# Designing a minibinder against an Acuticoccus response regulator

The target is a response regulator from Acuticoccus.

Target sequence: MTERSALMLLVEDNPADAILMEEAISGSGIQLVVVEGGVDACAYVNGQRPFEGAQRPDLIVLDLNLPDMNGKDVLATMKSSIGTRTIPVVVFSSSRASADVDETYELGANSYMQKPLELGAYREVIDSLERFWFSAVRLPRSTQMGIA

Starting binder sequence: MKLTKPQLIFFVILMSFLLLVKNGAEKKYIERAENEMKQLKDYVDPDMYEKGMELAEEYKEAN

A model of the two together, with the target as the first chain:
Amino acid sequence: MTERSALMLLVEDNPADAILMEEAISGSGIQLVVVEGGVDACAYVNGQRPFEGAQRPDLIVLDLNLPDMNGKDVLATMKSSIGTRTIPVVVFSSSRASADVDETYELGANSYMQKPLELGAYREVIDSLERFWFSAVRLPRSTQMGIA
Amino acid sequence: MKLTKPQLIFFVILMSFLLLVKNGAEKKYIERAENEMKQLKDYVDPDMYEKGMELAEEYKEAN
């Protein structure tokens, strides 16, 4: 593949949360790959079956609440390997405990994204991001009255 | 439309910031996210940076 588009790997087993993330990046040109567990996340970043030849992620969004592995173990594994530790990881979690947040940073997370308690709050943030994308994509020079 | 890697990172950290503010998270985590965005200023489109930081400020003020 000769084309390079930024790729986000989302590690999330909840289809509603995956759909909301897809909406948040809609119109941005970001490529999204969703895997539903830690085993698949590790296989993806290491180019293992069934992900041979997959594009390396530019960023990982990692839900800590996974059906097959402790998400903190996935994070630690990704940050311990020379082949994967340079990929930025943003943790996506419903936990509000300072100890959990601090531990994810100690394990090497680059940022921490809290899941909202209510879908209304999430929808409001997504609506703001959609407006941001439309504004950022349509730069003032493309709306200039005269042609230069 | 194609984002660079720094612009993808900026966007995802902006999303994290907005959710942290909306959720009433501890100030230290909100400030950490904001500082991460600021570190990307020279690596992202200036209009994207300006609009992202404006949105971040609007959320802080509405909180």

All structures and binding effects here are model predictions, so experiments might show something different.

## The first helix and its flanks

Step 1 makes the binder mutation Val12Ala, and computed binding goes up. In the first helix, valine touches the target's Leu59 and Val90, both on strands, while alanine reaches only Leu59. Binder Ile9 and Phe11 give up contact with target Leu59 and Phe132, respectively, but binder Met15 gains target Tyr122. The smaller side chain may let the helix settle more comfortably against the strands. This design becomes the baseline.

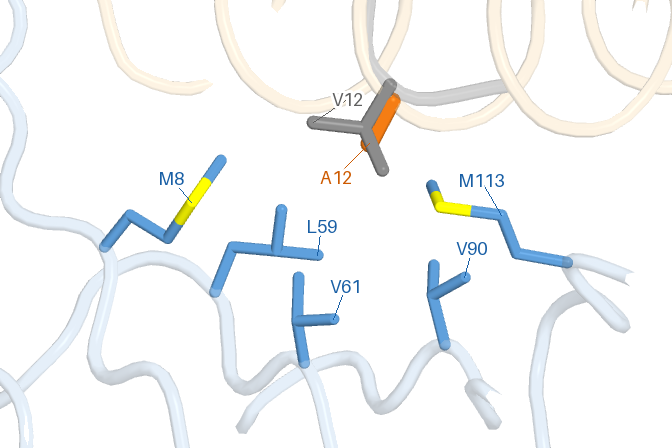
Val12Ala, with the old side chain in gray, the new one in orange, and target Leu59, Val90 and their neighbors in blue. In every panel, a dashed line is a polar contact in that particular model; some don't hold up in repeat predictions, and the text doesn't count them.

Step 2 combines Leu3Met, Leu19Val and Asn23Asp, and is predicted to be deleterious. In the binder's opening loop, Met3 still meets target Ile30 and Trp133, but a backbone hydrogen bond to target Ala6 disappears. On the first helix, Val19 loses the target's Met113 and Pro116 while gaining Tyr122, and Asp23 trades hydrogen bonds with target Gln114 for a salt bridge to Arg96. Any of these could be responsible, and none is kept.

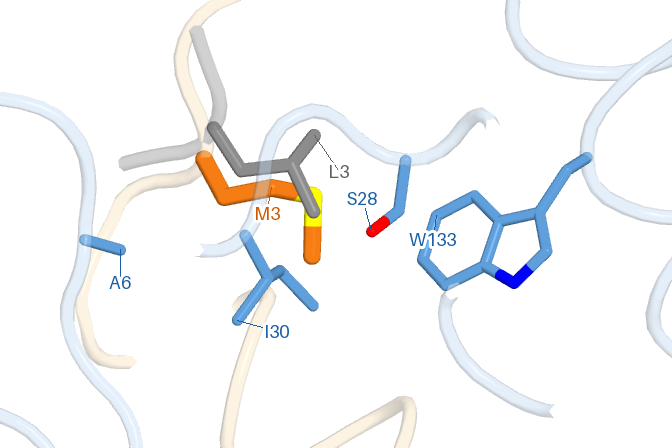
Leu3Met beside target Ala6, Ile30 and Trp133.

In step 3, Lys5Tyr, Ser16Phe and Asp47Gln send computed binding sharply down. In the baseline, Lys5 lies against target Asp58 and Pro88, Ser16 hydrogen-bonds to target Ser111, and Asp47 of the third helix only grazes target Ala136. The variant cannot be placed reliably, so its contacts are unknown. Crowding by a ring at position 16 is one plausible cause.

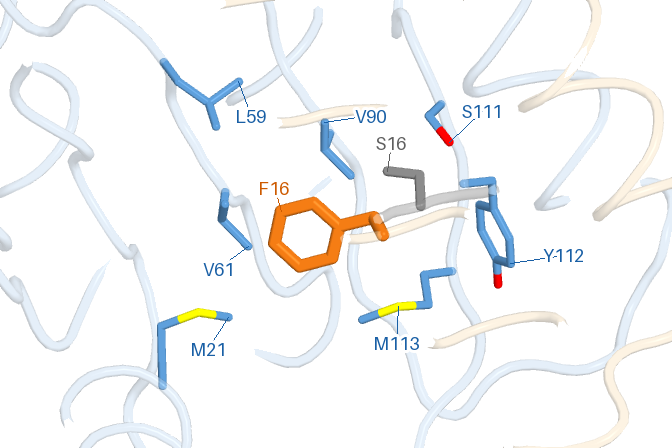
Ser16Phe with target Val90, Ser111, Tyr112 and Met113.

Step 4 pairs Asn23Gln with Tyr29Asn, and computed binding goes down. Binder Gln23 still finds hydrogen bonds, to the target's Arg96 and the backbone of Gln114 and Leu117. On the binder's second helix, Tyr29 hydrogen-bonds to target Asp102 and the Ser98 backbone, whereas asparagine merely brushes Val101. Binder Ser16 also swaps its bond to target Ser111 for the Tyr112 backbone. Losing tyrosine's reach may be the main cost, though the pair cannot settle that.

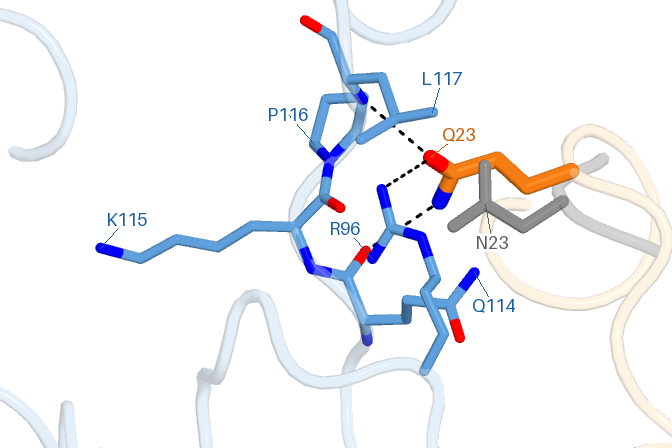
Asn23Gln near target Arg96, Gln114, Pro116 and Leu117.

## The third helix and the ends of the first

Step 5 introduces Ile9Leu and Tyr59Phe, which together are predicted to be beneficial. Leu9, on the binder's first helix, retains contact with target Pro88. Phe59, on the third, stays against target Val125 and Ser128 but lacks the hydroxyl that bonds tyrosine to Ser128. That bond appears dispensable, although the contacts do not explain the gain. Both mutations enter the baseline.

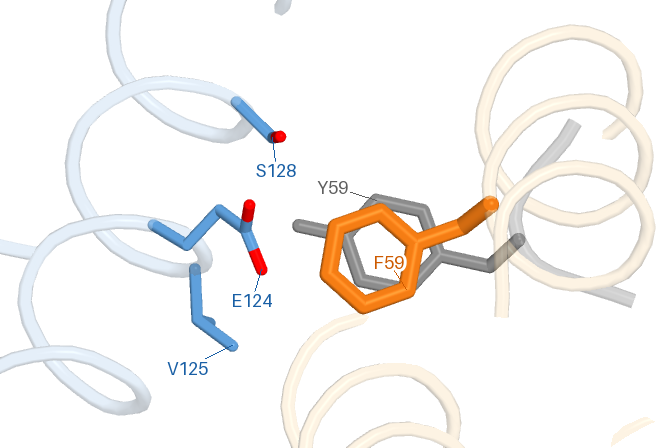
Tyr59Phe against target Glu124, Val125 and Ser128.

With Asn23Ser and Met48Phe in step 6, computed binding goes up. Binder Ser23 keeps a backbone hydrogen bond to target Arg96 but sheds asparagine's bonds to target Gln114 and Lys115. On the third helix, Phe48 meets the target's Phe132 and Trp133, as methionine does. A ring may suit this aromatic patch, though neither mutation is tested alone. Both are carried forward.

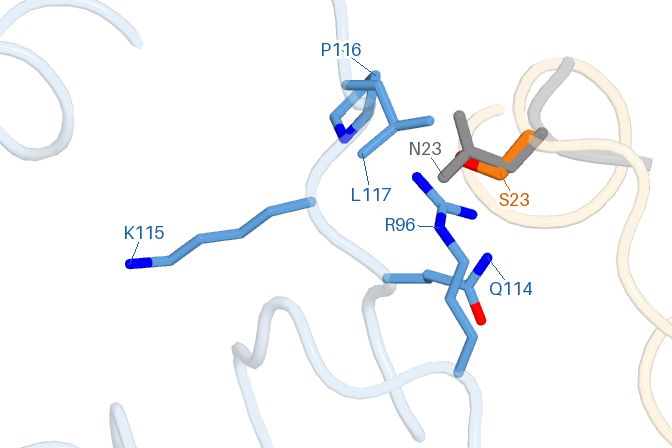
Asn23Ser beside target Arg96, Gln114 and Lys115.

Step 7 brings Lys2Asn, Phe17His and Lys22Ala, and the prediction is beneficial. Binder Asn2 lets go of target Glu3 and Arg4, and position 17 has no lasting target contact before or after. Ala22 forfeits a salt bridge to target Glu124, which binder Phe59 now touches, and binder Ser23 gains a hydrogen bond to the target's Gln114 backbone. Exposed salt bridges often contribute little, so a small reseating may outweigh the loss. All three mutations join the baseline.

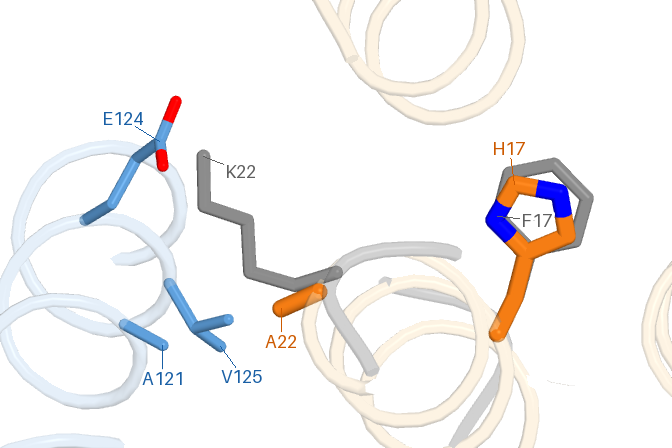
Lys22Ala and Phe17His with target Ala121, Glu124 and Val125.

## The target's strand edge and the patch around its Phe132

Step 8, Ser16Asp with Leu55Gln, is predicted to be strongly deleterious. Binder Asp16 hydrogen-bonds to the target's Gln114 backbone instead of Ser111, and binder Ala12 loses target Leu59. On the third helix, Gln55 stays beside target Phe132 and adds hydrogen bonds to Ser128. The new bonds may not repay the cost of drawing a charge and an amide out of water. The baseline stands.

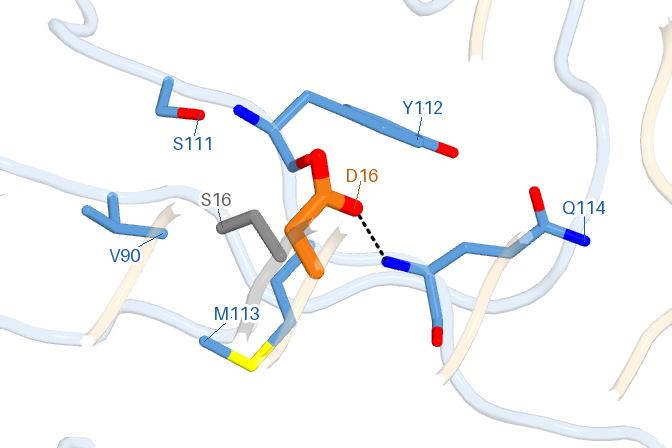
Ser16Asp among target Ser111, Met113 and Gln114.

Glu36Asp and Lys51Ala, in step 9, are predicted to be neutral. Position 36 on the binder's second helix only skims the area around target Asn110 with either acid. On the third helix, Ala51 keeps target Phe132 and loses Ser135. Neither long side chain seems essential, but the pair is not adopted.

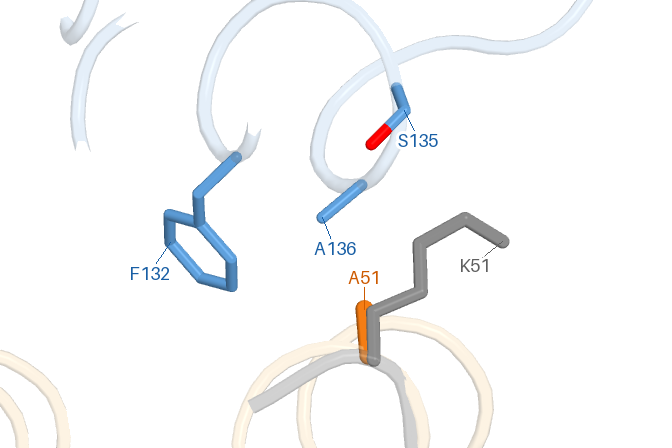
Lys51Ala facing target Phe132, Ser135 and Ala136.

Step 10 tries Ile13Gln, Glu36Leu and Lys51His, and computed binding falls. Where first-helix Ile13 hardly reaches target Ser111, glutamine hydrogen-bonds to it and to the Asn110 backbone. Binder Leu36 remains peripheral, and His51 exchanges target Ser135 for Ala136. Meanwhile binder Ser16 slips off target Met113, suggesting that the new bonds come with a less favorable helix position.

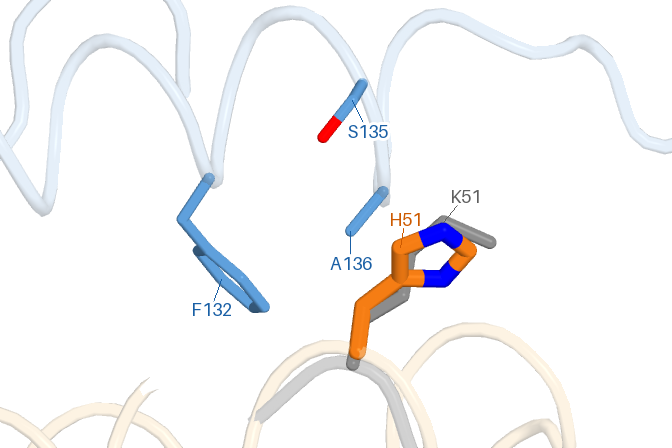
Lys51His next to target Phe132, Ser135 and Ala136.

## The first helix along the target's strands and adjoining loop

Step 11 introduces Leu19Arg and Tyr29Arg, and computed binding drops steeply. Baseline Leu19 sits among the target's Met113, Pro116, Tyr122 and Val125, while Tyr29 engages its Ser98, Val101 and Asp102. No dependable arrangement emerges for the variant. A charge in the hydrophobic pocket is a likely problem, but the loss of tyrosine could also matter.

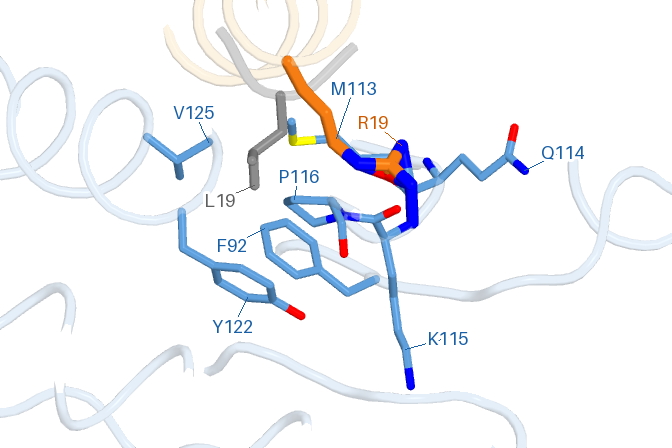
Leu19Arg amid target Met113, Pro116, Tyr122 and Val125.

For step 12, Met1Thr with Ser23Tyr, the predicted effect is deleterious. The binder's first residue moves from the fringe of target Ser28 and Gly29 onto Val137. Tyr23 leaves target Gln114, lies against Pro116 and Ala121, and bonds to the backbone of Glu118 and Tyr122. Because binder Leu19 loses target Pro116, the ring may be competing with it for space.

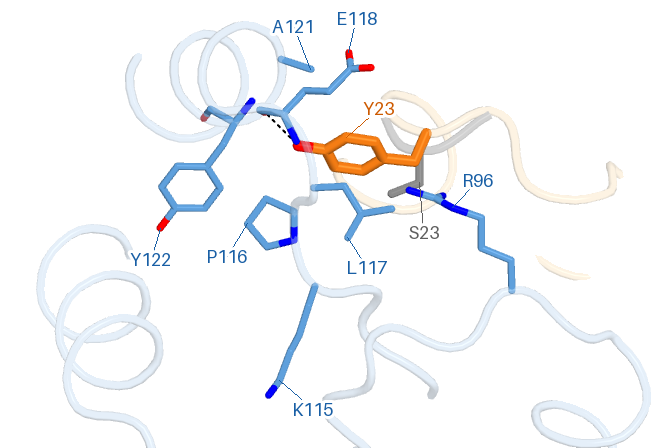
Ser23Tyr near target Pro116, Glu118, Ala121 and Tyr122.

Step 13 combines Ile13Phe, Leu19His and Glu36Leu, and computed binding goes far down. Of these binder positions, only 19 is firmly engaged in the baseline. The variant's placement is too uncertain to yield contacts. Polar histidine may fit leucine's pocket poorly, though added bulk at position 13 cannot be excluded.

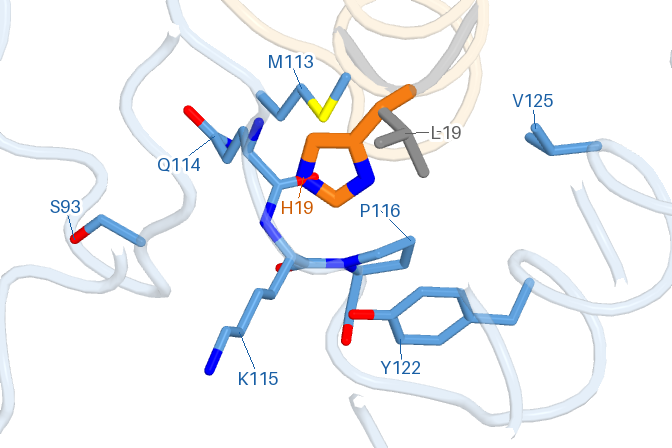
Leu19His, overlaid on the baseline's pose, with target Met113, Pro116, Tyr122 and Val125.

Step 14 makes Ile13Lys alone, which is predicted to be deleterious. Like glutamine earlier, lysine replaces a glancing contact with hydrogen bonds to target Ser111 and the Asn110 backbone, and binder Ser16 again loses target Met113. The salt bridge from binder Lys5 to target Asp58 also breaks. A local gain apparently disturbs contacts elsewhere along the helix.

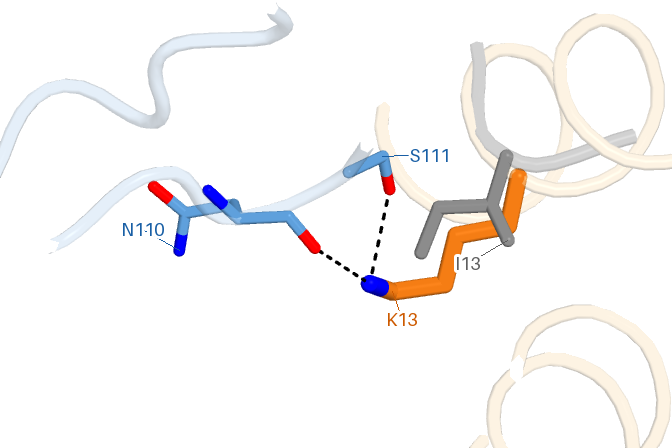
Ile13Lys beside target Asn110 and Ser111.

In step 15, the single mutation Ala12Met lowers computed binding greatly. Methionine keeps target Leu59 and adds target Met8, while binder Lys5 loses its packing against target Asp58. The contacts alone hardly explain so large a drop. Since alanine also outperforms valine, a reasonable inference is that larger side chains here keep the helix from seating well.

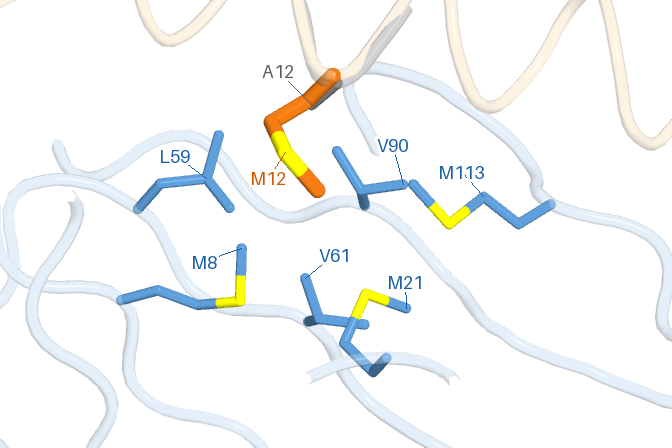
Ala12Met facing target Met8, Leu59 and Val90.

Step 16 groups Ser16Met, Ser23Glu and Phe48Leu, with a strongly deleterious prediction. Binder Met16 spreads over the target strand without serine's bond to Ser111. Glu23 forms a salt bridge with target Arg96 but leaves Gln114, and Leu48 keeps target Phe132 while losing Trp133 and Ala136. Binder Glu26 and Tyr29 also lose hydrogen bonds to target Ser98 and Asp102, respectively. The damage may therefore be spread across several sites.

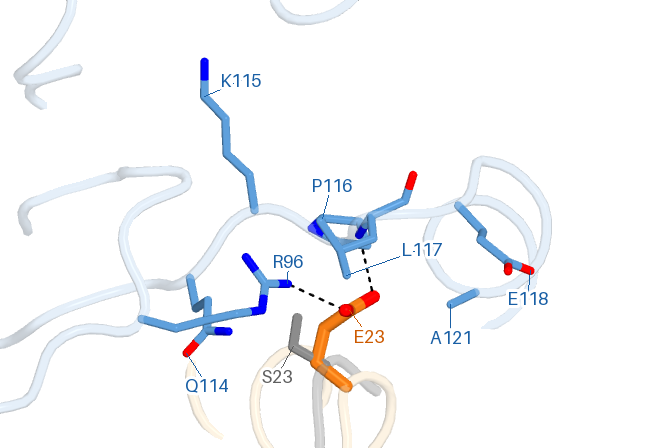
Ser23Glu with target Arg96, Gln114, Pro116 and Leu117.

With Leu9Ala and Ser23Asn in step 17, computed binding goes down markedly. Binder Ala9 no longer reaches target Pro88, and binder Lys5 loses its salt bridge to target Asp58. The restored Asn23 hydrogen-bonds to target Gln114, Lys115 and Leu117, yet this does not rescue the design. A loosened start of the helix may be to blame, though asparagine could contribute.

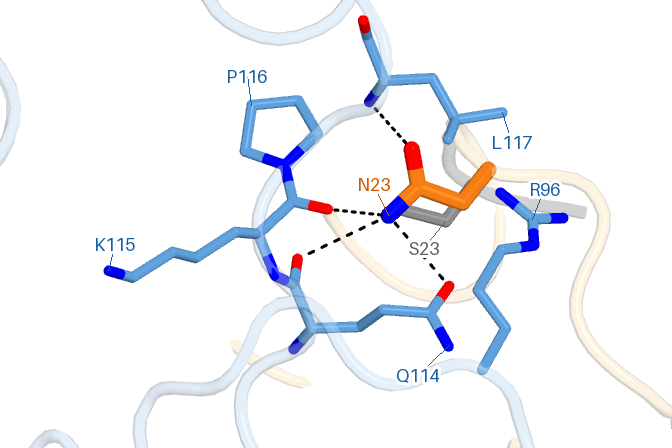
Ser23Asn alongside target Gln114, Lys115 and Leu117.

Step 18 makes Leu14Glu, Leu19Asn and Leu55Phe, a set predicted to be highly deleterious. Binder Glu14 puts a charge where leucine meets target Phe132. Asn19 bonds to the target's Gln114 backbone but abandons Pro116, Tyr122 and Val125. Phe55 keeps target Phe132 and shifts from Ser128 to Arg131 and Ser135. Making the first helix's hydrophobic face polar is the likeliest cost, and the baseline is retained.

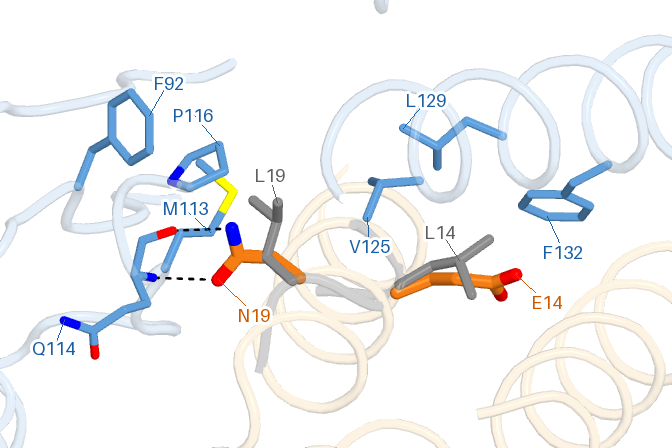
Leu19Asn and Leu14Glu with target Met113, Gln114, Pro116 and Phe132.

## The whole interface

The best design is the baseline from step 7, carrying Lys2Asn, Ile9Leu, Val12Ala, Phe17His, Lys22Ala, Asn23Ser, Met48Phe and Tyr59Phe. Its computed binding is far better than that of the starting design, and its interface is predicted with confidence.

Final binder sequence: MNLTKPQLLFFAILMSHLLLVASGAEKKYIERAENEMKQLKDYVDPDFYEKGMELAEEFKEAN

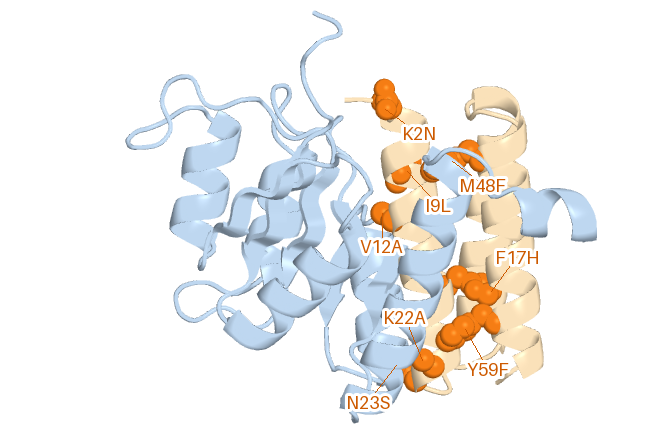
The final complex, with the target in pale blue, the binder in pale orange and side chains that differ from the start as orange spheres.

The predictions favor a binder whose first helix presents a largely hydrophobic face. Its Leu8 and Leu9 cover target Leu59 and Pro88, beside the salt bridge from binder Lys5 to target Asp58. Binder Phe11, Met15 and Leu18 gather around target Leu129, although these, like Leu8, are never varied. Binder Leu19 occupies the pocket formed by the target's Met113, Pro116, Tyr122 and Val125. Small residues are favored between the large ones: alanine at 12, the best-isolated preference, and serine at 16 and 23.

On the flanks, the predictions favor binder Tyr29 for hydrogen bonding to target Ser98 and Asp102, Phe48 against target Phe132 and Trp133, and Phe59 against target Val125 and Ser128. They disfavor bulk at binder position 12 and lysine at 13. On evidence from combined mutations only, they also disfavor replacing Ser16 with a large or charged residue, or Leu19 with a shorter, polar or charged one. Extra hydrogen bonds and salt bridges are generally not predicted to help when they come at the expense of the first helix's fit.